Substitutions in a minibinder against a Streptomyces hemerythrin domain-containing protein

Target sequence: MPTTDAIVMLREGHKEIRRLIRSYRADRDPGVVEKFLRALTVYMHIEREGMYPRVSVLAPETELTIVAFREEHHIAEVLAAELLDMRPEEIAFDAKTSLLMDIVERHMDAEDHQWFPQVRASVGRKELREIGAWMTKLAERAPQRPRRPDRQRMWDAVAA

Starting binder sequence: MKKFIDIIYFKLFSEYHLYRFFFVLRLLKKYGKKSKKSRKQILKQLKKYKNSFFDAVDDFLKR

Here is the predicted structure of the unmutated complex.
Amino acid sequence: MPTTDAIVMLREGHKEIRRLIRSYRADRDPGVVEKFLRALTVYMHIEREGMYPRVSVLAPETELTIVAFREEHHIAEVLAAELLDMRPEEIAFDAKTSLLMDIVERHMDAEDHQWFPQVRASVGRKELREIGAWMTKLAERAPQRPRRPDRQRMWDAVAA
Amino acid sequence: MKKFIDIIYFKLFSEYHLYRFFFVLRLLKKYGKKSKKSRKQILKQLKKYKNSFFDAVDDFLKR
Repeated sequence: MPTTDAIVMLREGHKEIRRLIRSYRADRDPGVVEKFLRALTVYMHIEREGMYPRVSVLAPETELTIVAFREEHHIAEVLAAELLDMRPEEIAFDAKTSLLMDIVERHMDAEDHQWFPQVRASVGRKELREIGAWMTKLAERAPQRPRRPDRQRMWDAVAA
Repeated sequence: MKKFIDIIYFKLFSEYHLYRFFFVLRLLKKYGKKSKKSRKQILKQLKKYKNSFFDAVDDFLKR
């Protein structure tokens, strides 16, 4: 079966991440958080390095949406990196996990219901399959841990 | 215990929403004078973030 197009691939990733979010919300199992952070890391990597750069060129009318999505990735990476430095027993662990999951779920919903239809209207299936093939290669080499972005940037924006 | 977790969640959530507001304002400053279409899109995003923040505050107060 050849690689599906990039949107189908990302929707499958969304489905897995939603499954992990539902699992955590049901049982509050810290072990699920590790799986969630791994899935999230790969997901954000293939979007940042594959989907977003290509769609920025092919469908420039969605550029402001992509800029906003990159910023949401930055926020998610800050929270994910902080969670890696915490023990599950810390009182803030559940609160931070819950916020990260809410942010990620909202982000995926915006892609599924608003952005992906715009992309399909402007980007052909051949191009989406090419992006999908590239994202497959990116996923094979993806980091298994979140990047550690500049946490101060988030706080500076709040304080300013 | 749950009360402390809710307070921590709300603090983090508030900081996240303030960041989103300031980020959208920076987009407005950078792109809002360049295009009426871009300005309209960014203002729509700002209203969406404002509404989601007030909805979340309301949800927190019901806990």

Every structure and effect on binding described here is computed rather than measured.

Q: Is there any binding benefit from Ser38→Lys + Ser52→Asp in the starting binder?

A: Yes, a large predicted benefit. Ser52 has no steady partner, whereas Asp52, on the binder's second helix, forms a salt bridge with target Arg106. Position 38 only grazes target Leu64 either way, so the new charge pair is the likelier cause, though contacts also shift elsewhere. This variant becomes the running best.

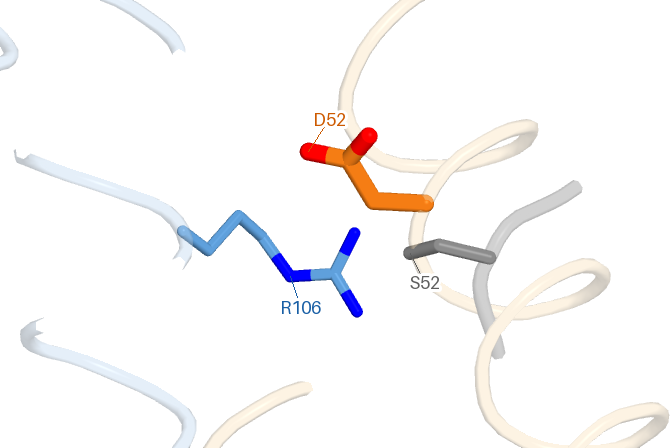
Ser52→Asp beside target Arg106, with the old side chain gray, the new one orange and the target blue. Each close-up shows one of several predicted models, with close polar atoms joined by dashes; the text follows the consensus of the predictions, so the two can differ.

Q: Would Leu12→Glu + Gln45→Glu hurt the binder's grip?

A: Yes, predicted binding weakens, and the running best stays. Leu12, on the first helix, rests against target Ala95 and Lys96. Glu12 pairs with target Lys96 and Arg151 but also approaches the target's negative Glu82, so repulsion and lost packing may outweigh the salt bridges. Position 45 loses only a faint contact.

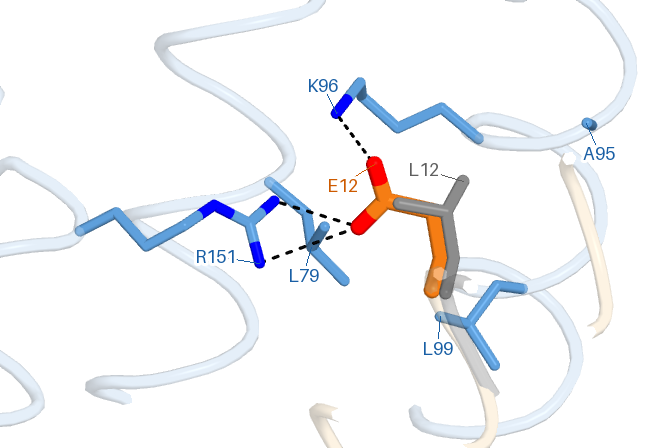
Leu12→Glu near target Ala95, Lys96 and Arg151.

Q: Is Phe13→Tyr + Glu15→Trp likely to improve, impair or maintain binding?

A: It is predicted to impair binding severely and is dropped. Binder Phe13 brushes target Leu99, while binder Glu15 makes a salt bridge with target Arg151 and a hydrogen bond with target Trp155. Tryptophan cannot keep that charge pair, but the variant cannot be placed reliably on the target, so the cause is uncertain.

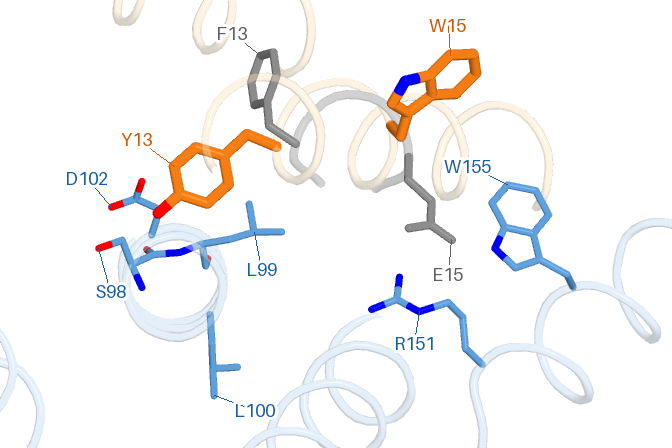
Phe13→Tyr + Glu15→Trp overlaid on the earlier design's pose, near target Leu99, Arg151 and Trp155.

Q: If we swap in Tyr16→Val + Phe22→Lys, does the binder hold on any differently?

A: Yes, it is predicted to hold on better, and this becomes the running best. The compact Val16 keeps tyrosine's contacts with target Ile75 and Ile103, though not Leu99. Position 22 trades packing against target Trp155 for a hydrogen bond to the backbone of target Ala157. Either change could be responsible, and the gain comes despite binder Glu15 losing its salt bridge and hydrogen bond.

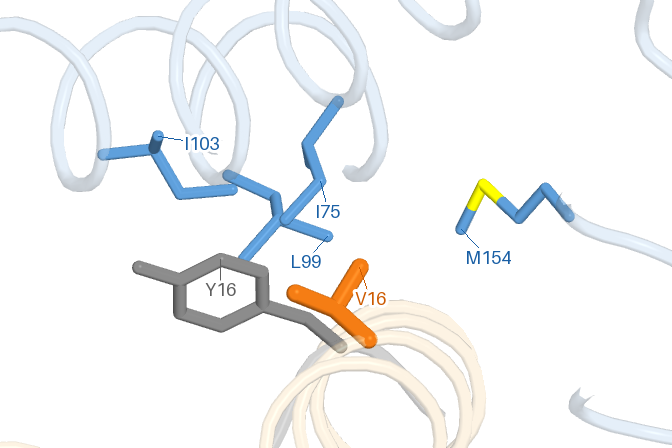
Tyr16→Val among target Ile75, Leu99, Ile103 and Met154.

Q: Does Tyr19→Val + Asp52→Glu bring any binding benefit?

A: None. It is a predicted liability and is set aside. Binder Tyr19 hydrogen-bonds to target Glu71 and Arg153 while nestling against Ile75 and Met154. Valine keeps some packing but has no hydroxyl for those bonds. Glu52 still touches target Arg106 but loses the salt bridge, so both substitutions may contribute.

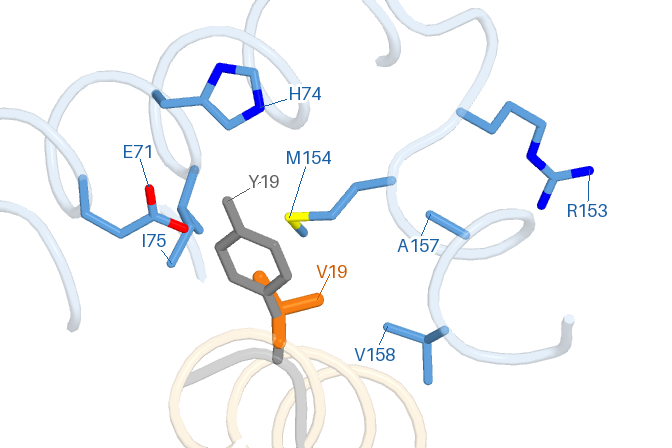
Tyr19→Val near target Glu71, Ile75, Arg153 and Met154.

Q: Would Arg20→Met + Phe23→Ile loosen the binder's hold?

A: No, binding is expected to hold about steady, and the running best is unchanged. Position 20 exchanges a salt bridge with target Glu72 for nonpolar contact with target Ile75. Phe23 spans target Val67, Ala68 and Glu71, while the smaller Ile23 reaches only Glu71. A gain may offset a loss, or both changes may matter little.

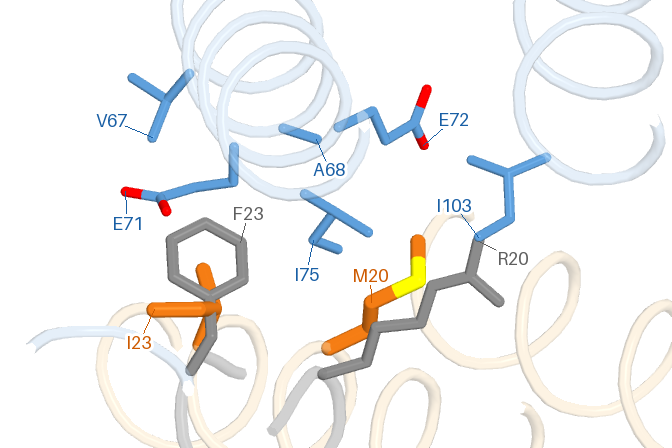
Arg20→Met + Phe23→Ile near target Val67, Ala68, Glu71, Glu72 and Ile75.

Q: Should Lys22→Arg + Arg26→Ile improve, impair or maintain binding?

A: It greatly impairs predicted binding and is not kept. Arg22 lies against target Val158 but lacks lysine's hydrogen bond to the target backbone. Ile26 removes a positive charge near target Arg153, seemingly a help, yet hardly reaches the target. The lost bond may matter, but the contacts do not fully explain so large a drop.

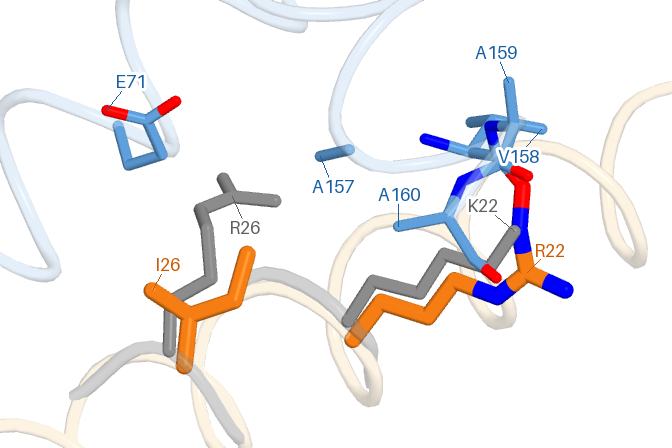
Lys22→Arg + Arg26→Ile near target Glu71, Ala157 and Val158.

Q: With Phe13→Tyr + Val16→Ala, does the binder hold on any differently?

A: Yes, its predicted hold is far weaker, and the variant is discarded. In the running best, Phe13 covers target Leu99, and Val16 meets target Ile75 and Ile103. An added hydroxyl and a shortened side chain may both suit this nonpolar patch poorly, though no dependable bound structure emerges to show it.

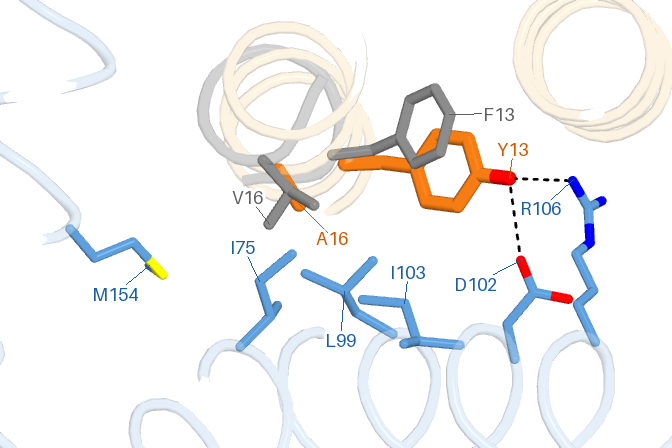
Phe13→Tyr + Val16→Ala near target Ile75, Leu99 and Ile103.

Q: Is any binding gained from Leu12→Tyr + Tyr19→Asn?

A: None. It is a large predicted liability, so the running best stands. Leu12 leans on target Lys96, where tyrosine may be too bulky, and asparagine is probably too short to replace Tyr19 between target Glu71 and Arg153. The variant's placement is too uncertain to check either idea.

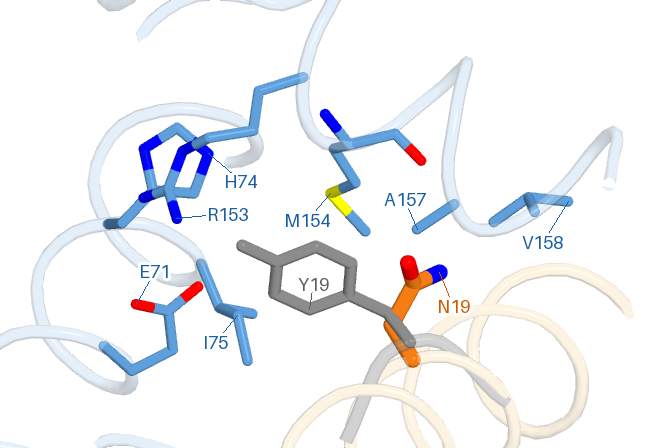
Tyr19→Asn overlaid on the earlier design's pose, near target Glu71, Ile75 and Arg153.

Q: Would Tyr19→Ala + Phe23→Ile hurt the binder's grip?

A: Yes, modelled binding weakens sharply, and neither substitution is kept. No trustworthy complex is obtained, but alanine lacks the ring and hydroxyl that Tyr19 presents to the target. Since Ile23 is tolerated alongside Met20, suspicion falls mainly on position 19.

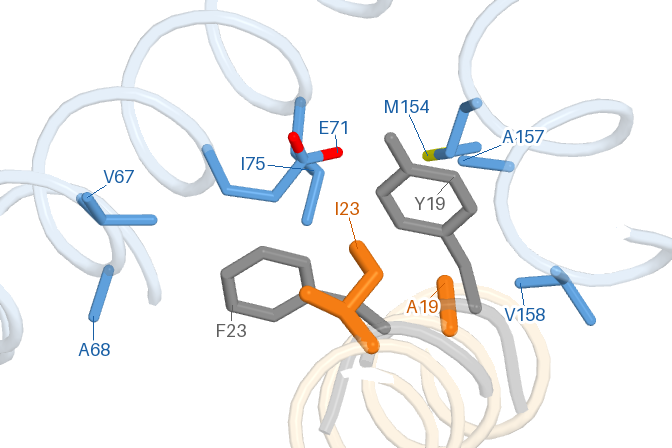
Tyr19→Ala + Phe23→Ile near target Val67, Glu71, Ile75 and Met154.

Q: Is Tyr9→Phe + Asp55→Lys likely to improve, impair or maintain binding?

A: It is predicted to impair binding and is left behind. Phe9 still sits against target Ser98 and Leu99 but lacks tyrosine's hydrogen bond to target Asp102. Lys55 gives up aspartate's salt bridge with target Arg106. Either lost polar link could account for the decline.

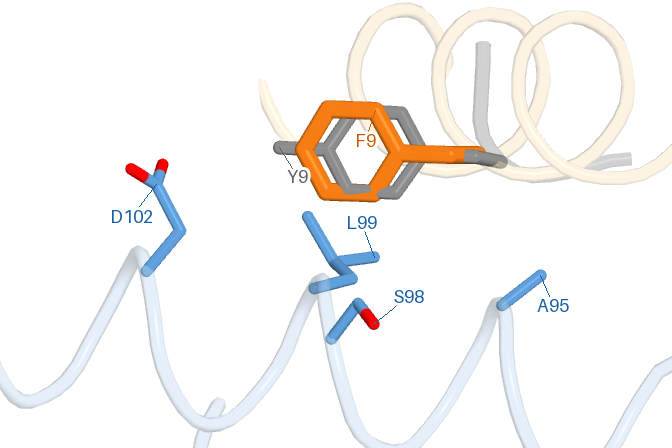
Tyr9→Phe beside target Ala95, Ser98, Leu99 and Asp102.

Q: If we swap in Ile8→Val + Phe23→Ile, does the hold change?

A: Yes, the binder loses much of its predicted hold, and the running best remains. Ile8 fits against target Ile91, Ala92 and Ala95, and valine offers one carbon less. The earlier tolerance of Ile23 points toward position 8, although Met20 may have compensated there, and this variant yields no reliable contacts to inspect.

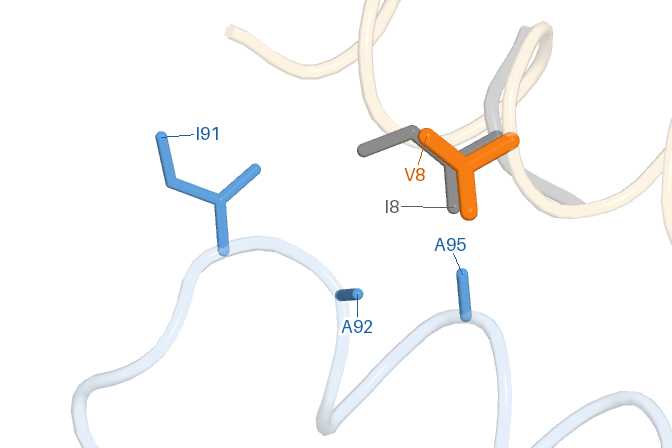
Ile8→Val beside target Ile91, Ala92 and Ala95.

Q: Is there any binding benefit from Ile8→Phe + Lys22→Asn?

A: None. The predicted loss is large, and the variant is dropped. Phe8 keeps contact with target Ile91 and Ala92 but loses Ala95, suggesting that a flat ring fits less well than a branched chain. The shorter Asn22 also forfeits the hydrogen bond to target Ala157, so the blame cannot be assigned to one position.

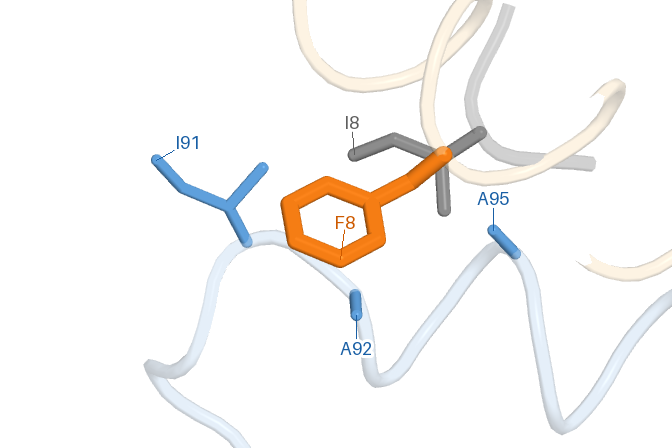
Ile8→Phe beside target Ile91, Ala92 and Ala95.

Q: Would Ile42→Phe + Lys48→Ser weaken the binder's grip?

A: Yes, computed binding declines, so neither is adopted. Both side chains at position 42 press on target Leu64, and position 48 loses only a glancing contact. Nearby, binder Gln41 loses its hydrogen bond to target Glu61, and binder Gln45 its packing against target Ala68. The larger ring may be nudging the second helix.

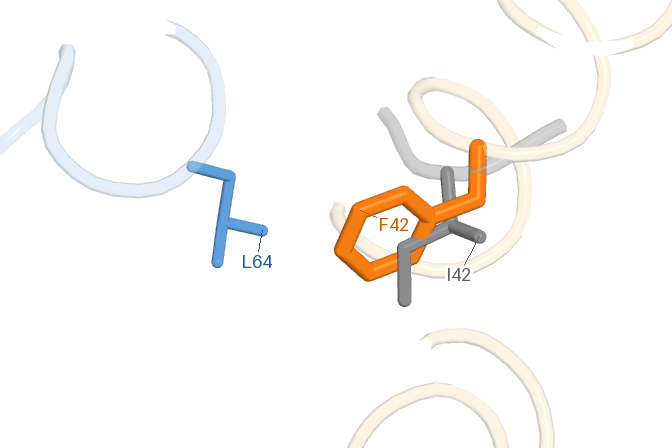
Ile42→Phe beside target Leu64.

Q: Should Phe4→Met + Phe13→Met improve, impair or maintain binding?

A: It is predicted to improve binding and becomes the running best. Met4 reaches target Ile91, whereas Phe4 has no lasting contact. Met13 preserves the packing against target Leu99, and binder Ile5 gains contact with target Asp94. Flexible nonpolar chains may settle better here than rigid rings, though neither substitution is tested alone.

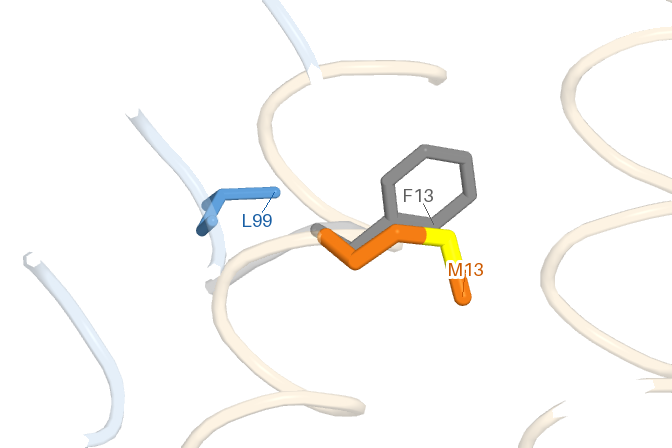
Phe13→Met beside target Leu99.

Q: With Tyr9→Asn + Leu27→Ile, does the binder hold on any differently?

A: Yes, it is expected to hold less well, and the running best is retained. Tyr9 lies across target Ala95, Ser98, Leu99 and Asp102, hydrogen-bonding to the last. Asn9 keeps only Ala95, and binder Met4 and Ile5 lose packing too. Position 27 gives up just a light touch on target Val67, making the tyrosine the likelier loss.

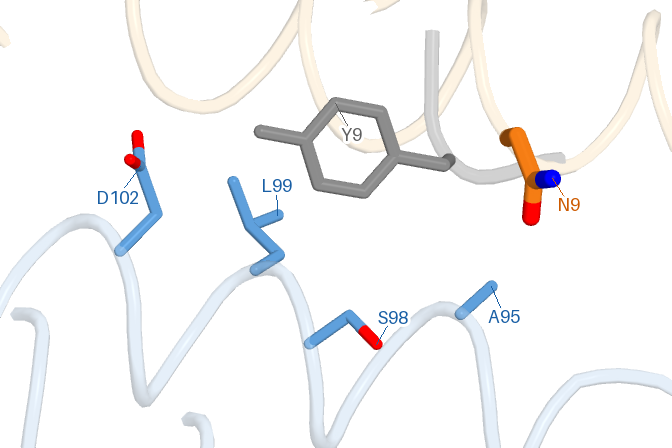
Tyr9→Asn beside target Ala95, Ser98, Leu99 and Asp102.

The overall best design, predicted to bind far better than the start, carries Phe4→Met + Phe13→Met + Tyr16→Val + Phe22→Lys + Ser38→Lys + Ser52→Asp.

Final binder sequence: MKKMIDIIYFKLMSEVHLYRFKFVLRLLKKYGKKSKKKRKQILKQLKKYKNDFFDAVDDFLKR

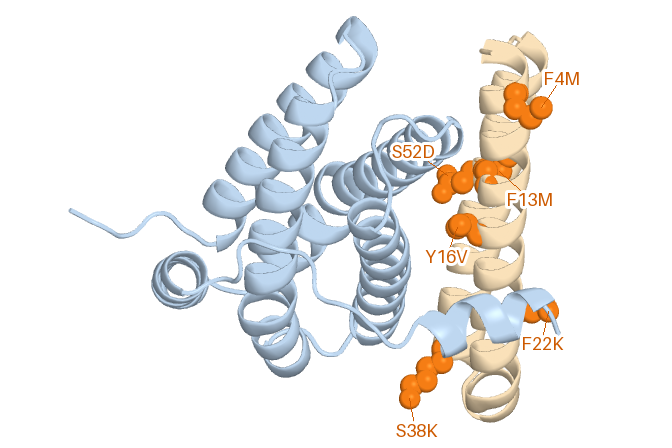
The final complex, with the target pale blue, the binder pale orange and side chains that differ from the start as orange spheres.

Because all substitutions come in pairs, the preferences of single positions are inferred. On the binder's first helix, the predictions favor nonaromatic, hydrophobic side chains at Met4, Ile8, Leu12, Met13 and Val16, facing target Ile91, Ala95, Lys96, Leu99, Ile103 and Ile75. They favor tyrosine at positions 9 and 19, combining packing with hydrogen bonds to target Asp102 and to target Glu71 and Arg153, respectively, and lysine at 22 to reach the target backbone. On the second helix, they favor aspartates at 52 and 55 around target Arg106, and isoleucine at 42 against target Leu64.

The predictions disfavor variants that replace Tyr9 or Tyr19, resize Ile8, put glutamate or tyrosine at 12, place tyrosine at 13, enlarge Ile42 or reverse the charge at 55.